# Side-chain changes in a minibinder designed against a Paenibacillus popilliae dimethyladenosine transferase

The target was a dimethyladenosine transferase from Paenibacillus popilliae ATCC 14706, possibly a single domain of the protein. Its site was a largely helical surface where hydrophobic side chains lay among charged and polar ones. All structures and outcomes described here were predicted by models, and none was checked by experiment.

Target sequence: MQTITNREQTQELSTDIHVITAEINAYKQIAGEAILEIGRRLKHVKENELIHGQYGNLLEAIEMDRSQAAKFAAYYTILSSRMYFCASNV

Starting binder, 92 residues: NKKKKERLKRAKKLKKKIEKKYLKKEKEGIVDGKSLKFLDKVFDIIENGEPITSEEAEKYMLIITPILPQILDDDEPELLEELLDLLVENVQ

Folding the sequences together gives this model.
């Protein structure tokens, strides 16, 4: 996900509607990936015994309440298992 | 034939549940009137039994990820699980 910011520094937008459509659809996928990567990291901190005690400080630093954080972590768990299943069993 | 009929019943029931929640949130101004449109393609695939690749399934899962937290309540992960299970059944 570290390349998202670099891609947003393009100078001028296309005037071809088909190009713009493709770009927007690509950013929708990137937005989904970003949400899953947030959930992955929240779950990691919550479940890692070495850093688990810092979970509350993390949530305060990123200005996220516990309900929202639990939702993101749950969506990562649910979606990643289905994506893994598709890749493994097809 | 029995499996296709059963699958269609599951899909329609799920679609009604999600539509009901979306309409409630739209009345409350939480979501705009077009957010459910993202799910139309997914439900078309499920209802018609359209075969898709693993890559296509992953793409659809990623595209719906930003909108589902706005529609689904915190205590209803089962709706997301059921939607994804139905979609995955279409993977070749």
């Amino acid at each position: 996900m570290q390349t998202i910011t670099n891609r947003e520094q393009t100078q001028e937008l296309s005037t071809d509607i088909h190009v713009i459509t493709a770009e927007i659809n690509a950013y929708k996928q990137i937005a989904g990936e970003a949400i899953l990567e947030i959930g992955r990291r929240l779950k990691h901190v919550k479940e890692n015994e070495l850093i688990h005690g810092q979970y509350g400080n993390l949530l305060e630093a990123i200005e996220m309440d516990r309900s929202q954080a639990a939702k993101f972590a749950a969506y990562y768990t649910i979606l990643s298992s289905r994506m893994y299943f598709c890749a493994s069993n097809v | 034939n029995k499996k296709k009929k059963e699958r269609l019943k599951r899909a329609k029931k799920l679609k009604k549940k999600i539509e009901k929640k979306y309409l409630k949130k739209e009345k409350e101004g939480i979501v705009d009137g077009k957010s459910l449109k993202f799910l139309d393609k997914v439900f078309d695939i499920i209802e018609n039994g359209e075969p898709i690749t693993s890559e296509e399934a992953e793409k659809y899962m990623l595209i719906i990820t930003p909108i589902l937290p706005q529609i689904l309540d915190d205590d209803e992960p089962e709706l997301l699980e059921e939607l994804l299970d139905l979609l995955v059944e279409n993977v070749q």

The binder initially met the target through its third and fourth helices. Each variant was made from, and compared with, the best design up to that point, called the parent sequence.

## S54->Y and D74->E

Binder S54, in helix 3, rested against target C86, while the loop residue D74 grazed target S67 and K71. Replacing them with tyrosine and glutamate was predicted to be deleterious. The variant could not be placed reliably on the target, and either mutation might have been responsible.

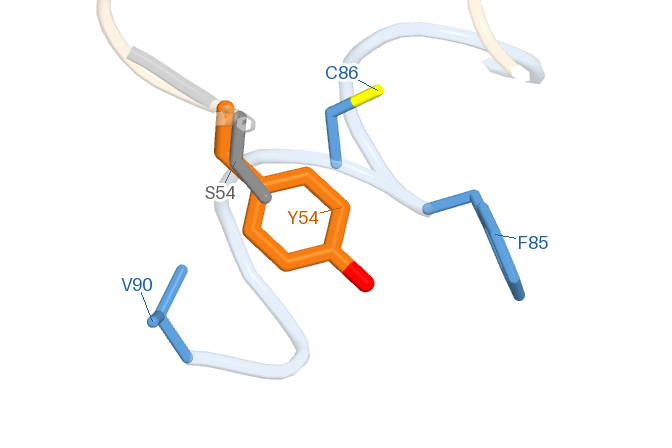
S54->Y near target F85, C86 and V90, with the old side chain in gray, the new one in orange and target residues in blue. The close-ups each come from a single predicted structure, whose polar contacts are dashed; the text counts only contacts that most of the models share.

## L62->F and D74->R

Binder L62, in helix 3, lay against target Q29, E33 and M83. It became phenylalanine, while D74 became arginine. The pair scored below the parent sequence and gave no dependable binding geometry. The ring may have fitted poorly, or the arginine may have been repelled by target K71.

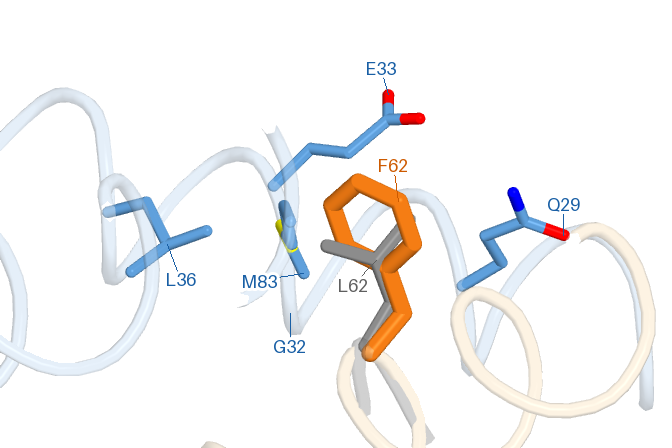
L62->F beside target Q29, G32, E33, L36 and M83.

## P66->N

Binder P66 sat in helix 3 against target A31, G32 and I35. Asparagine here was expected to hurt greatly, and the complex became uncertain. This small, nonpolar patch probably offered a buried amide no side-chain partners for hydrogen bonding.

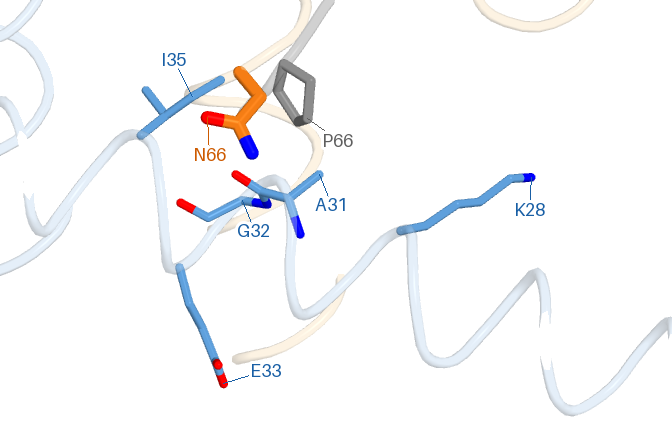
P66->N, laid onto the earlier design's pose, near target A31, G32 and I35.

## S54->P and L80->A

Proline replaced binder S54, next to target C86, and alanine replaced L80, which touched target Y75 and I78 from helix 4. The combination was predicted to be neutral and was not kept. P54 met target V90, A80 retained only Y75, and binder E81 gained a salt bridge to target R82. Gains may have offset losses.

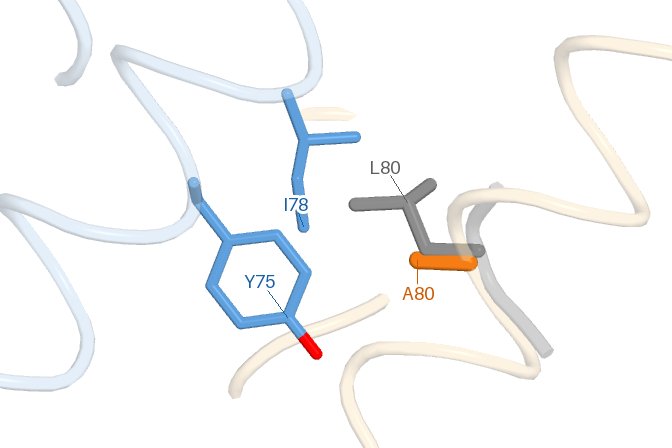
L80->A facing target Y75 and I78.

## P66->G

Glycine removed the binder's proline ring from target A31, G32 and I35. The variant scored about level with the parent sequence, which was retained. G66 only skimmed those residues, and binder T65 lost target G32 and L36, while binder D74 gained contacts with target S67 and Q68. Set beside asparagine, this suggested that the patch tolerated a gap better than a larger polar group.

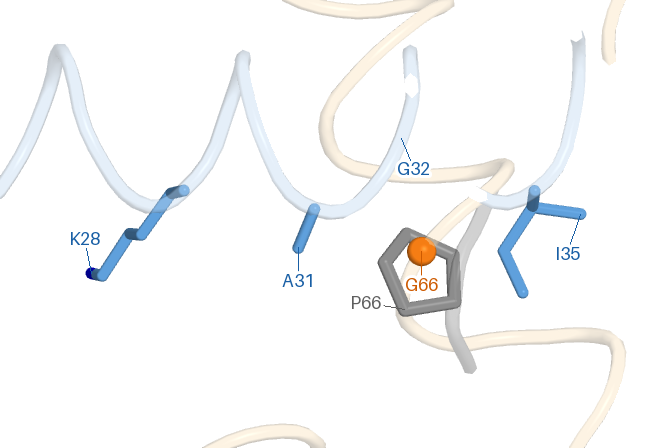
P66->G opposite target K28, A31, G32 and I35.

## M61->R and D85->E

Binder M61, in helix 3, nestled against target L79, R82 and M83, and D85, in helix 4, formed a salt bridge with that same R82. Arginine and glutamate at these positions were predicted to be strongly deleterious, leaving no trustworthy complex. A positive charge among hydrophobic residues and beside R82 was a plausible cause, although the longer acid could also have contributed.

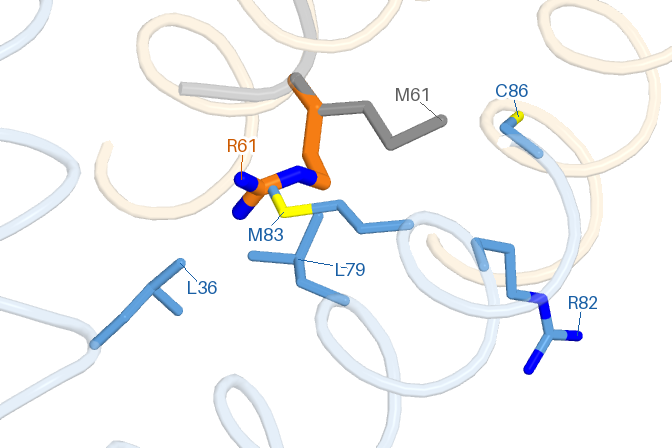
M61->R, laid onto the earlier design's pose, near target L79, R82 and M83.

## S54->K

Binder S54, the neighbor of target C86, was changed to lysine alone. This was expected to help, and the variant became the parent sequence. K54 brushed target C86 and A87, while target L79 exchanged its contact with binder M61 for one with L80. These modest shifts did not clearly explain the gain.

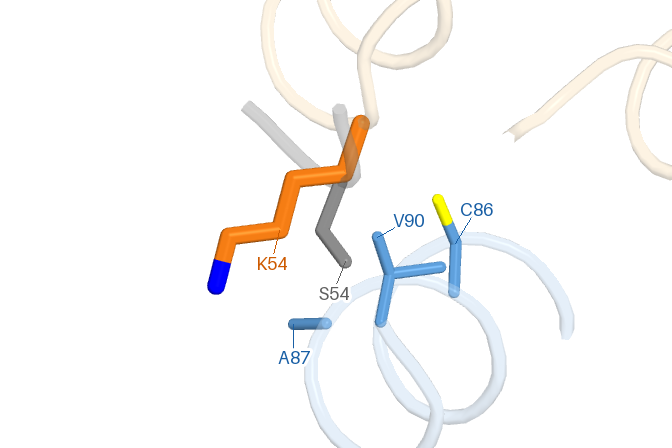
S54->K near target C86, A87 and V90.

## P69->Y and D74->Y

In the new parent sequence, P69 in helix 3 touched target F72 and Y75 and made a backbone hydrogen bond to target K71. Binder D74 hydrogen-bonded to target S67 and leaned on K71. With tyrosine at both positions, the design scored far below the parent sequence and had no credible placement. Losing the aspartate's polar contact or burying a hydroxyl at position 69 could each have mattered.

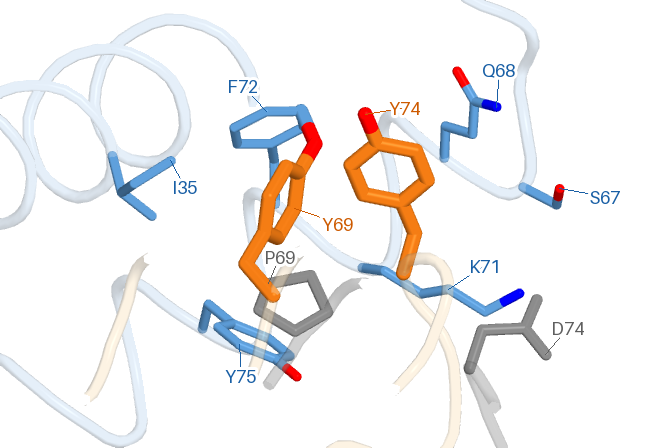
P69->Y and D74->Y among target I35, S67, K71, F72 and Y75.

## M61->W and E81->Y

Binder M61 now contacted target R82 and M83, and E81, in helix 4, lay along target I78 and R82. Introducing tryptophan and tyrosine, respectively, was expected to hurt severely. No reliable complex emerged. Two rings may have crowded R82, and the variant also gave up an acid beside that arginine.

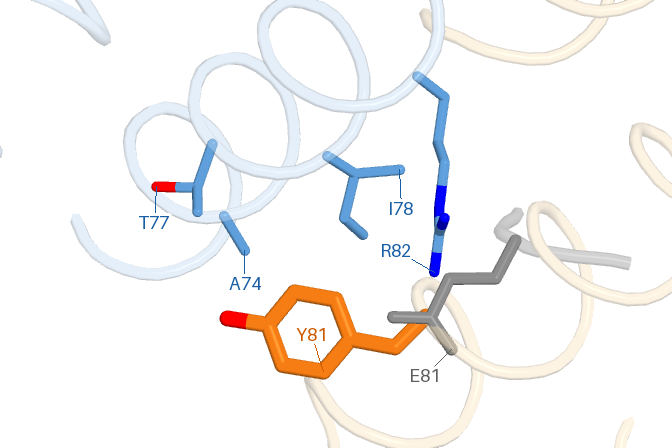
E81->Y near target A74, T77, I78 and R82.

## E58->W and L84->Y

Binder E58, in helix 3, lightly touched target M83 and A87, whereas L84, in helix 4, sat against target L79 and R82. The change to tryptophan and tyrosine was predicted to be highly deleterious, with the binder's position unresolved. Excess bulk against this target helix was a likely reason, but could not be assigned to either mutation.

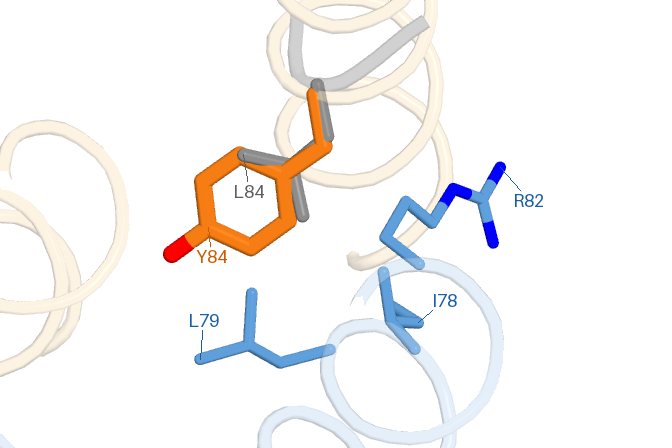
L84->Y beside target I78, L79 and R82.

## M61->W and T65->Y

Tryptophan again replaced binder M61, beside target R82 and M83, now with tyrosine replacing T65, which met target G32, I35 and L36 one turn further along. This variant scored far below the parent sequence and was not convincingly docked. The helices may have approached too closely here to admit two rings, though neither was tested alone.

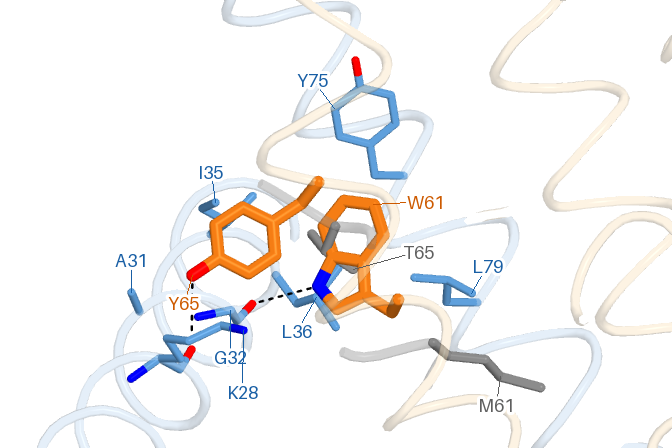
T65->Y and M61->W near target G32, I35, L36, Y75 and L79.

## L62->W

Binder L62, between target Q29, E33 and M83, was enlarged to tryptophan. The mutation was expected to hurt substantially. W62 kept E33 and M83 and reached target G32 and L36, but lost Q29. Binder K59, I63 and P66 also lost target Q29, K28 and A31, respectively. The ring seemed to win contacts at its neighbors' expense, consistent with the earlier phenylalanine variant's result.

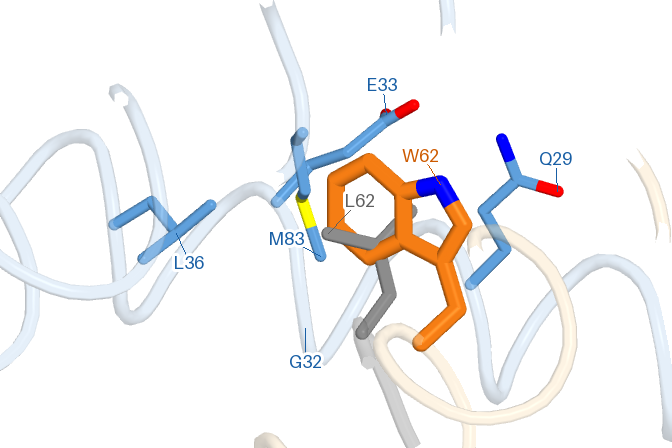
L62->W among target Q29, G32, E33, L36 and M83.

## L80->T

Binder L80, by now touching target Y75, I78 and L79, was replaced with threonine. The variant scored far below the parent sequence, and its docking was uncertain. Size alone seemed an insufficient explanation, since alanine had been tolerated alongside S54->P. Threonine's hydroxyl may have suited this hydrophobic patch poorly, and its branched side chain may have weakened the helix.

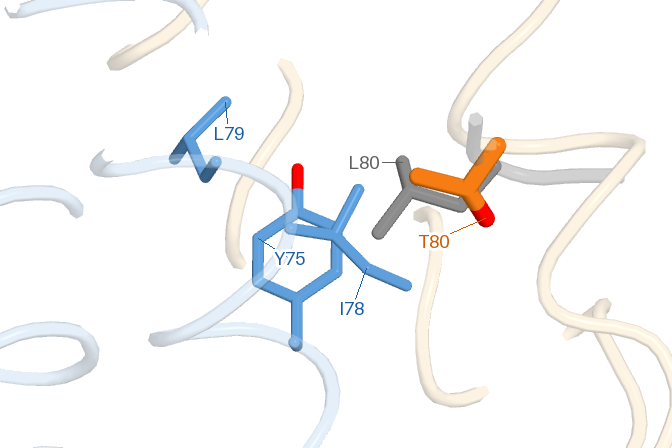
L80->T facing target Y75, I78 and L79.

## D85->Q

Glutamine replaced binder D85, the salt-bridge partner of target R82. This was predicted to be strongly deleterious, and no dependable arrangement was found. Loss of the negative charge was the simplest explanation. Length may also have mattered, as both glutamine and the glutamate tried with M61->R were longer than aspartate.

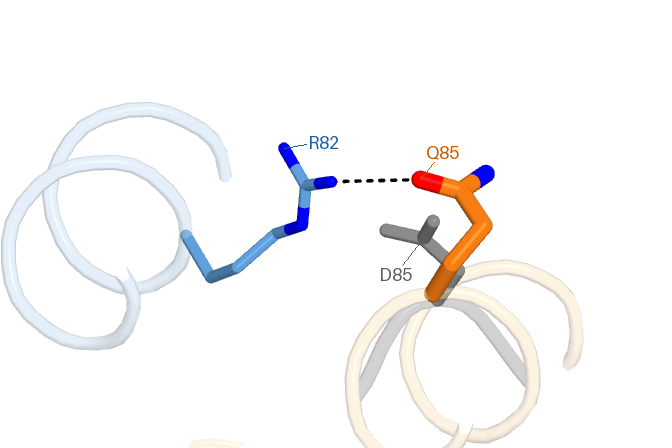
D85->Q beside target R82.

## I63->A

Binder I63, in helix 3, lay against target K28 and Q29. Trimming it to alanine was expected to hurt badly, and the binder lost its well-defined placement. Lysine and glutamine have nonpolar stems beneath their polar tips, and alanine was probably too short to cover them.

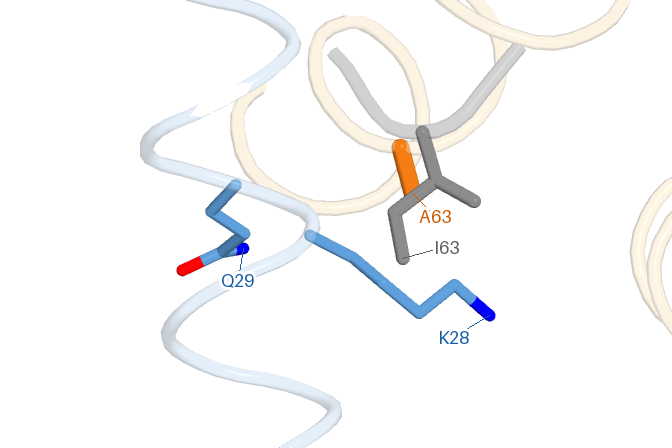
I63->A opposite target K28 and Q29.

## P77->A

Binder P77, early in helix 4, made glancing contact with target I78. The alanine variant scored below the parent sequence. A77 reached target Y75, and binder D74 and E81 gained salt bridges, but binder T65, L68 and P69 lost target L36, Y75 and F72, respectively. Proline's rigidity may have helped hold the neighboring helix in position.

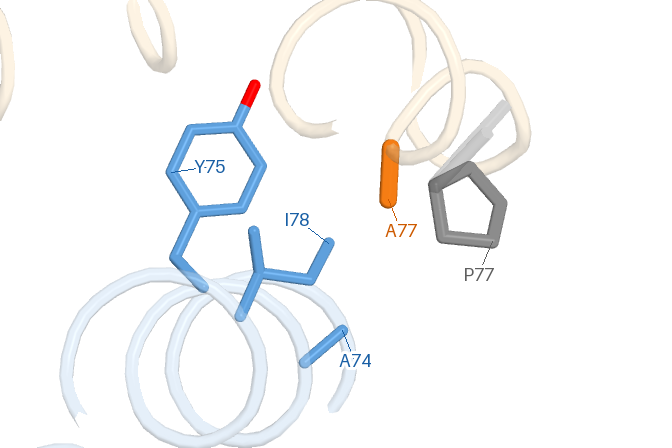
P77->A near target A74, Y75 and I78.

## P69->F

Phenylalanine replaced binder P69, which touched target F72 and Y75 and bonded through its backbone to target K71. The mutation was predicted to be beneficial and entered the parent sequence. F69 preserved that bond and contacted target I35, K71, F72 and Y75. Binder M61 regained target L79, although T65 lost target G32 and L36. The ring apparently filled a hydrophobic, partly aromatic pocket, suggesting that the earlier double-tyrosine variant had suffered from the extra hydroxyl or from D74->Y.

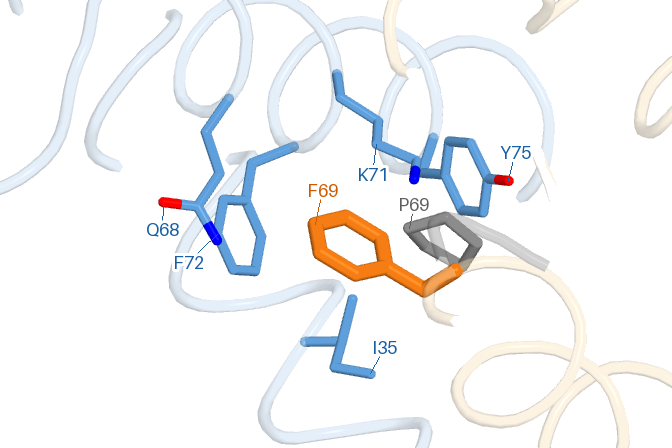
P69->F among target I35, Q68, K71, F72 and Y75.

## I63->D

Binder I63, against target K28 and Q29, was changed to aspartate. This was expected to hurt. D63 only skirted target N25, K28 and Q29 and formed no salt bridge with the lysine. As with alanine, the likely cost was lost nonpolar coverage, which a complementary charge did not replace.

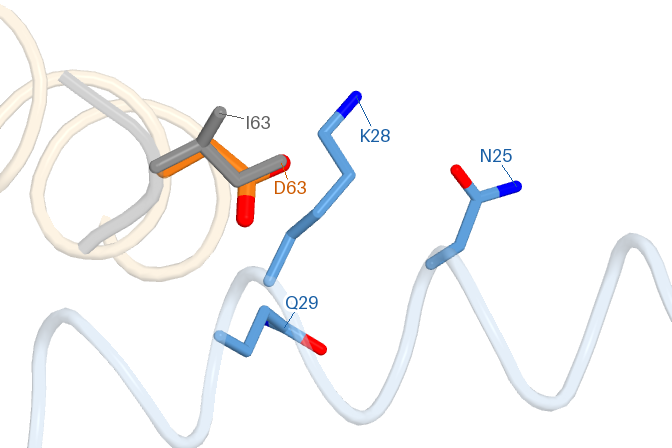
I63->D near target N25, K28 and Q29.

## K34->I and K37->Q

Binder K34 and K37, both in helix 2, had no persistent contact with the target. With isoleucine and glutamine in their places, the variant scored above the parent sequence, and both mutations were kept. I34 settled against target T21 and I24, and Q37 just reached T21. Binder D32 gained a salt bridge and S35 a hydrogen bond to target K28, while binder I63 shifted from K28 to N25 and P66 lost target I35. Added hydrophobic contact and less positive charge near K28 may together have drawn helix 2 in, though the mutations were not separated.

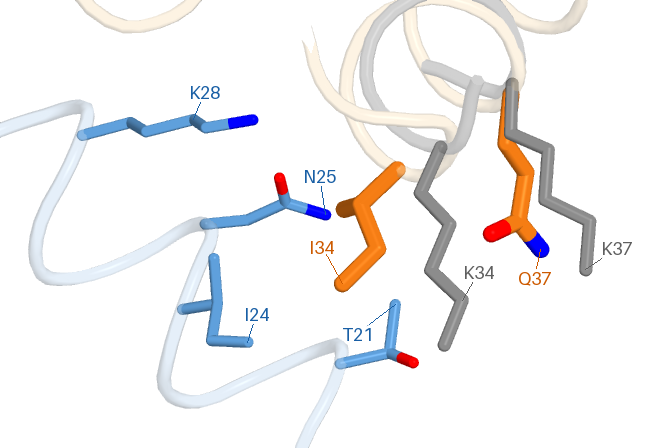
K34->I and K37->Q, with the old binder laid onto the new pose, near target T21, I24, N25 and K28.

## The resulting design

The best design carried K34->I, K37->Q, S54->K and P69->F. It scored far above the starting binder, and its interface was predicted with confidence.

Final binder: NKKKKERLKRAKKLKKKIEKKYLKKEKEGIVDGISLQFLDKVFDIIENGEPITKEEAEKYMLIITPILFQILDDDEPELLEELLDLLVENVQ

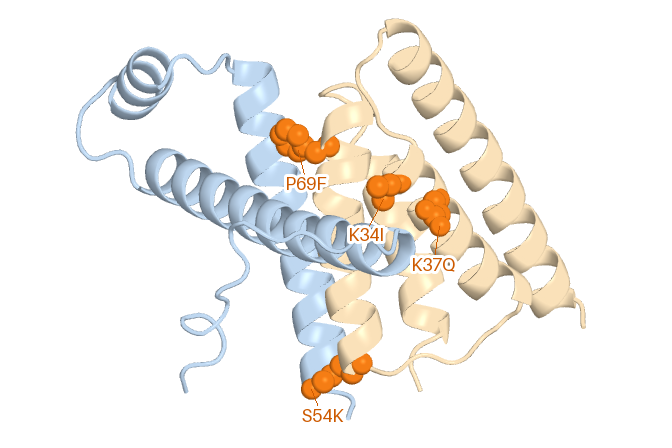
The final complex, with the target in pale blue, the binder in pale orange and side chains differing from the start as orange spheres.

## What the predictions favored at this site

The predictions favored a closely fitted, mostly nonpolar core. Along binder helix 3, M61 covered target L79 and R82, L62 met Q29, E33 and M83, and I63 shielded N25 and Q29. Compact T65 and P66 faced the surface around target G32, while F69 occupied the pocket formed by target I35, K71, F72 and Y75. In helix 4, L80 and L84 covered the target's hydrophobic strip of Y75, I78 and L79.

Around this core, the favored design placed acids opposite the target's basic residues: binder D85 and E81 at R82, D74 at K71, and D32 at K28. It also held a lysine at binder position 54, a proline at 77, and I34 with Q37 near target T21 and I24.

The predictions argued against tryptophan at binder position 62, alanine or aspartate at 63, asparagine at 66, alanine at 77, threonine at 80 and glutamine at 85. Aromatic residues at 58, 61, 65, 74, 81 and 84 also appeared only in lower-scoring variants, but always alongside another mutation, so that warning was less certain. Added bulk was favored where the target appeared to have room, and disfavored where it seemed to disturb existing contacts.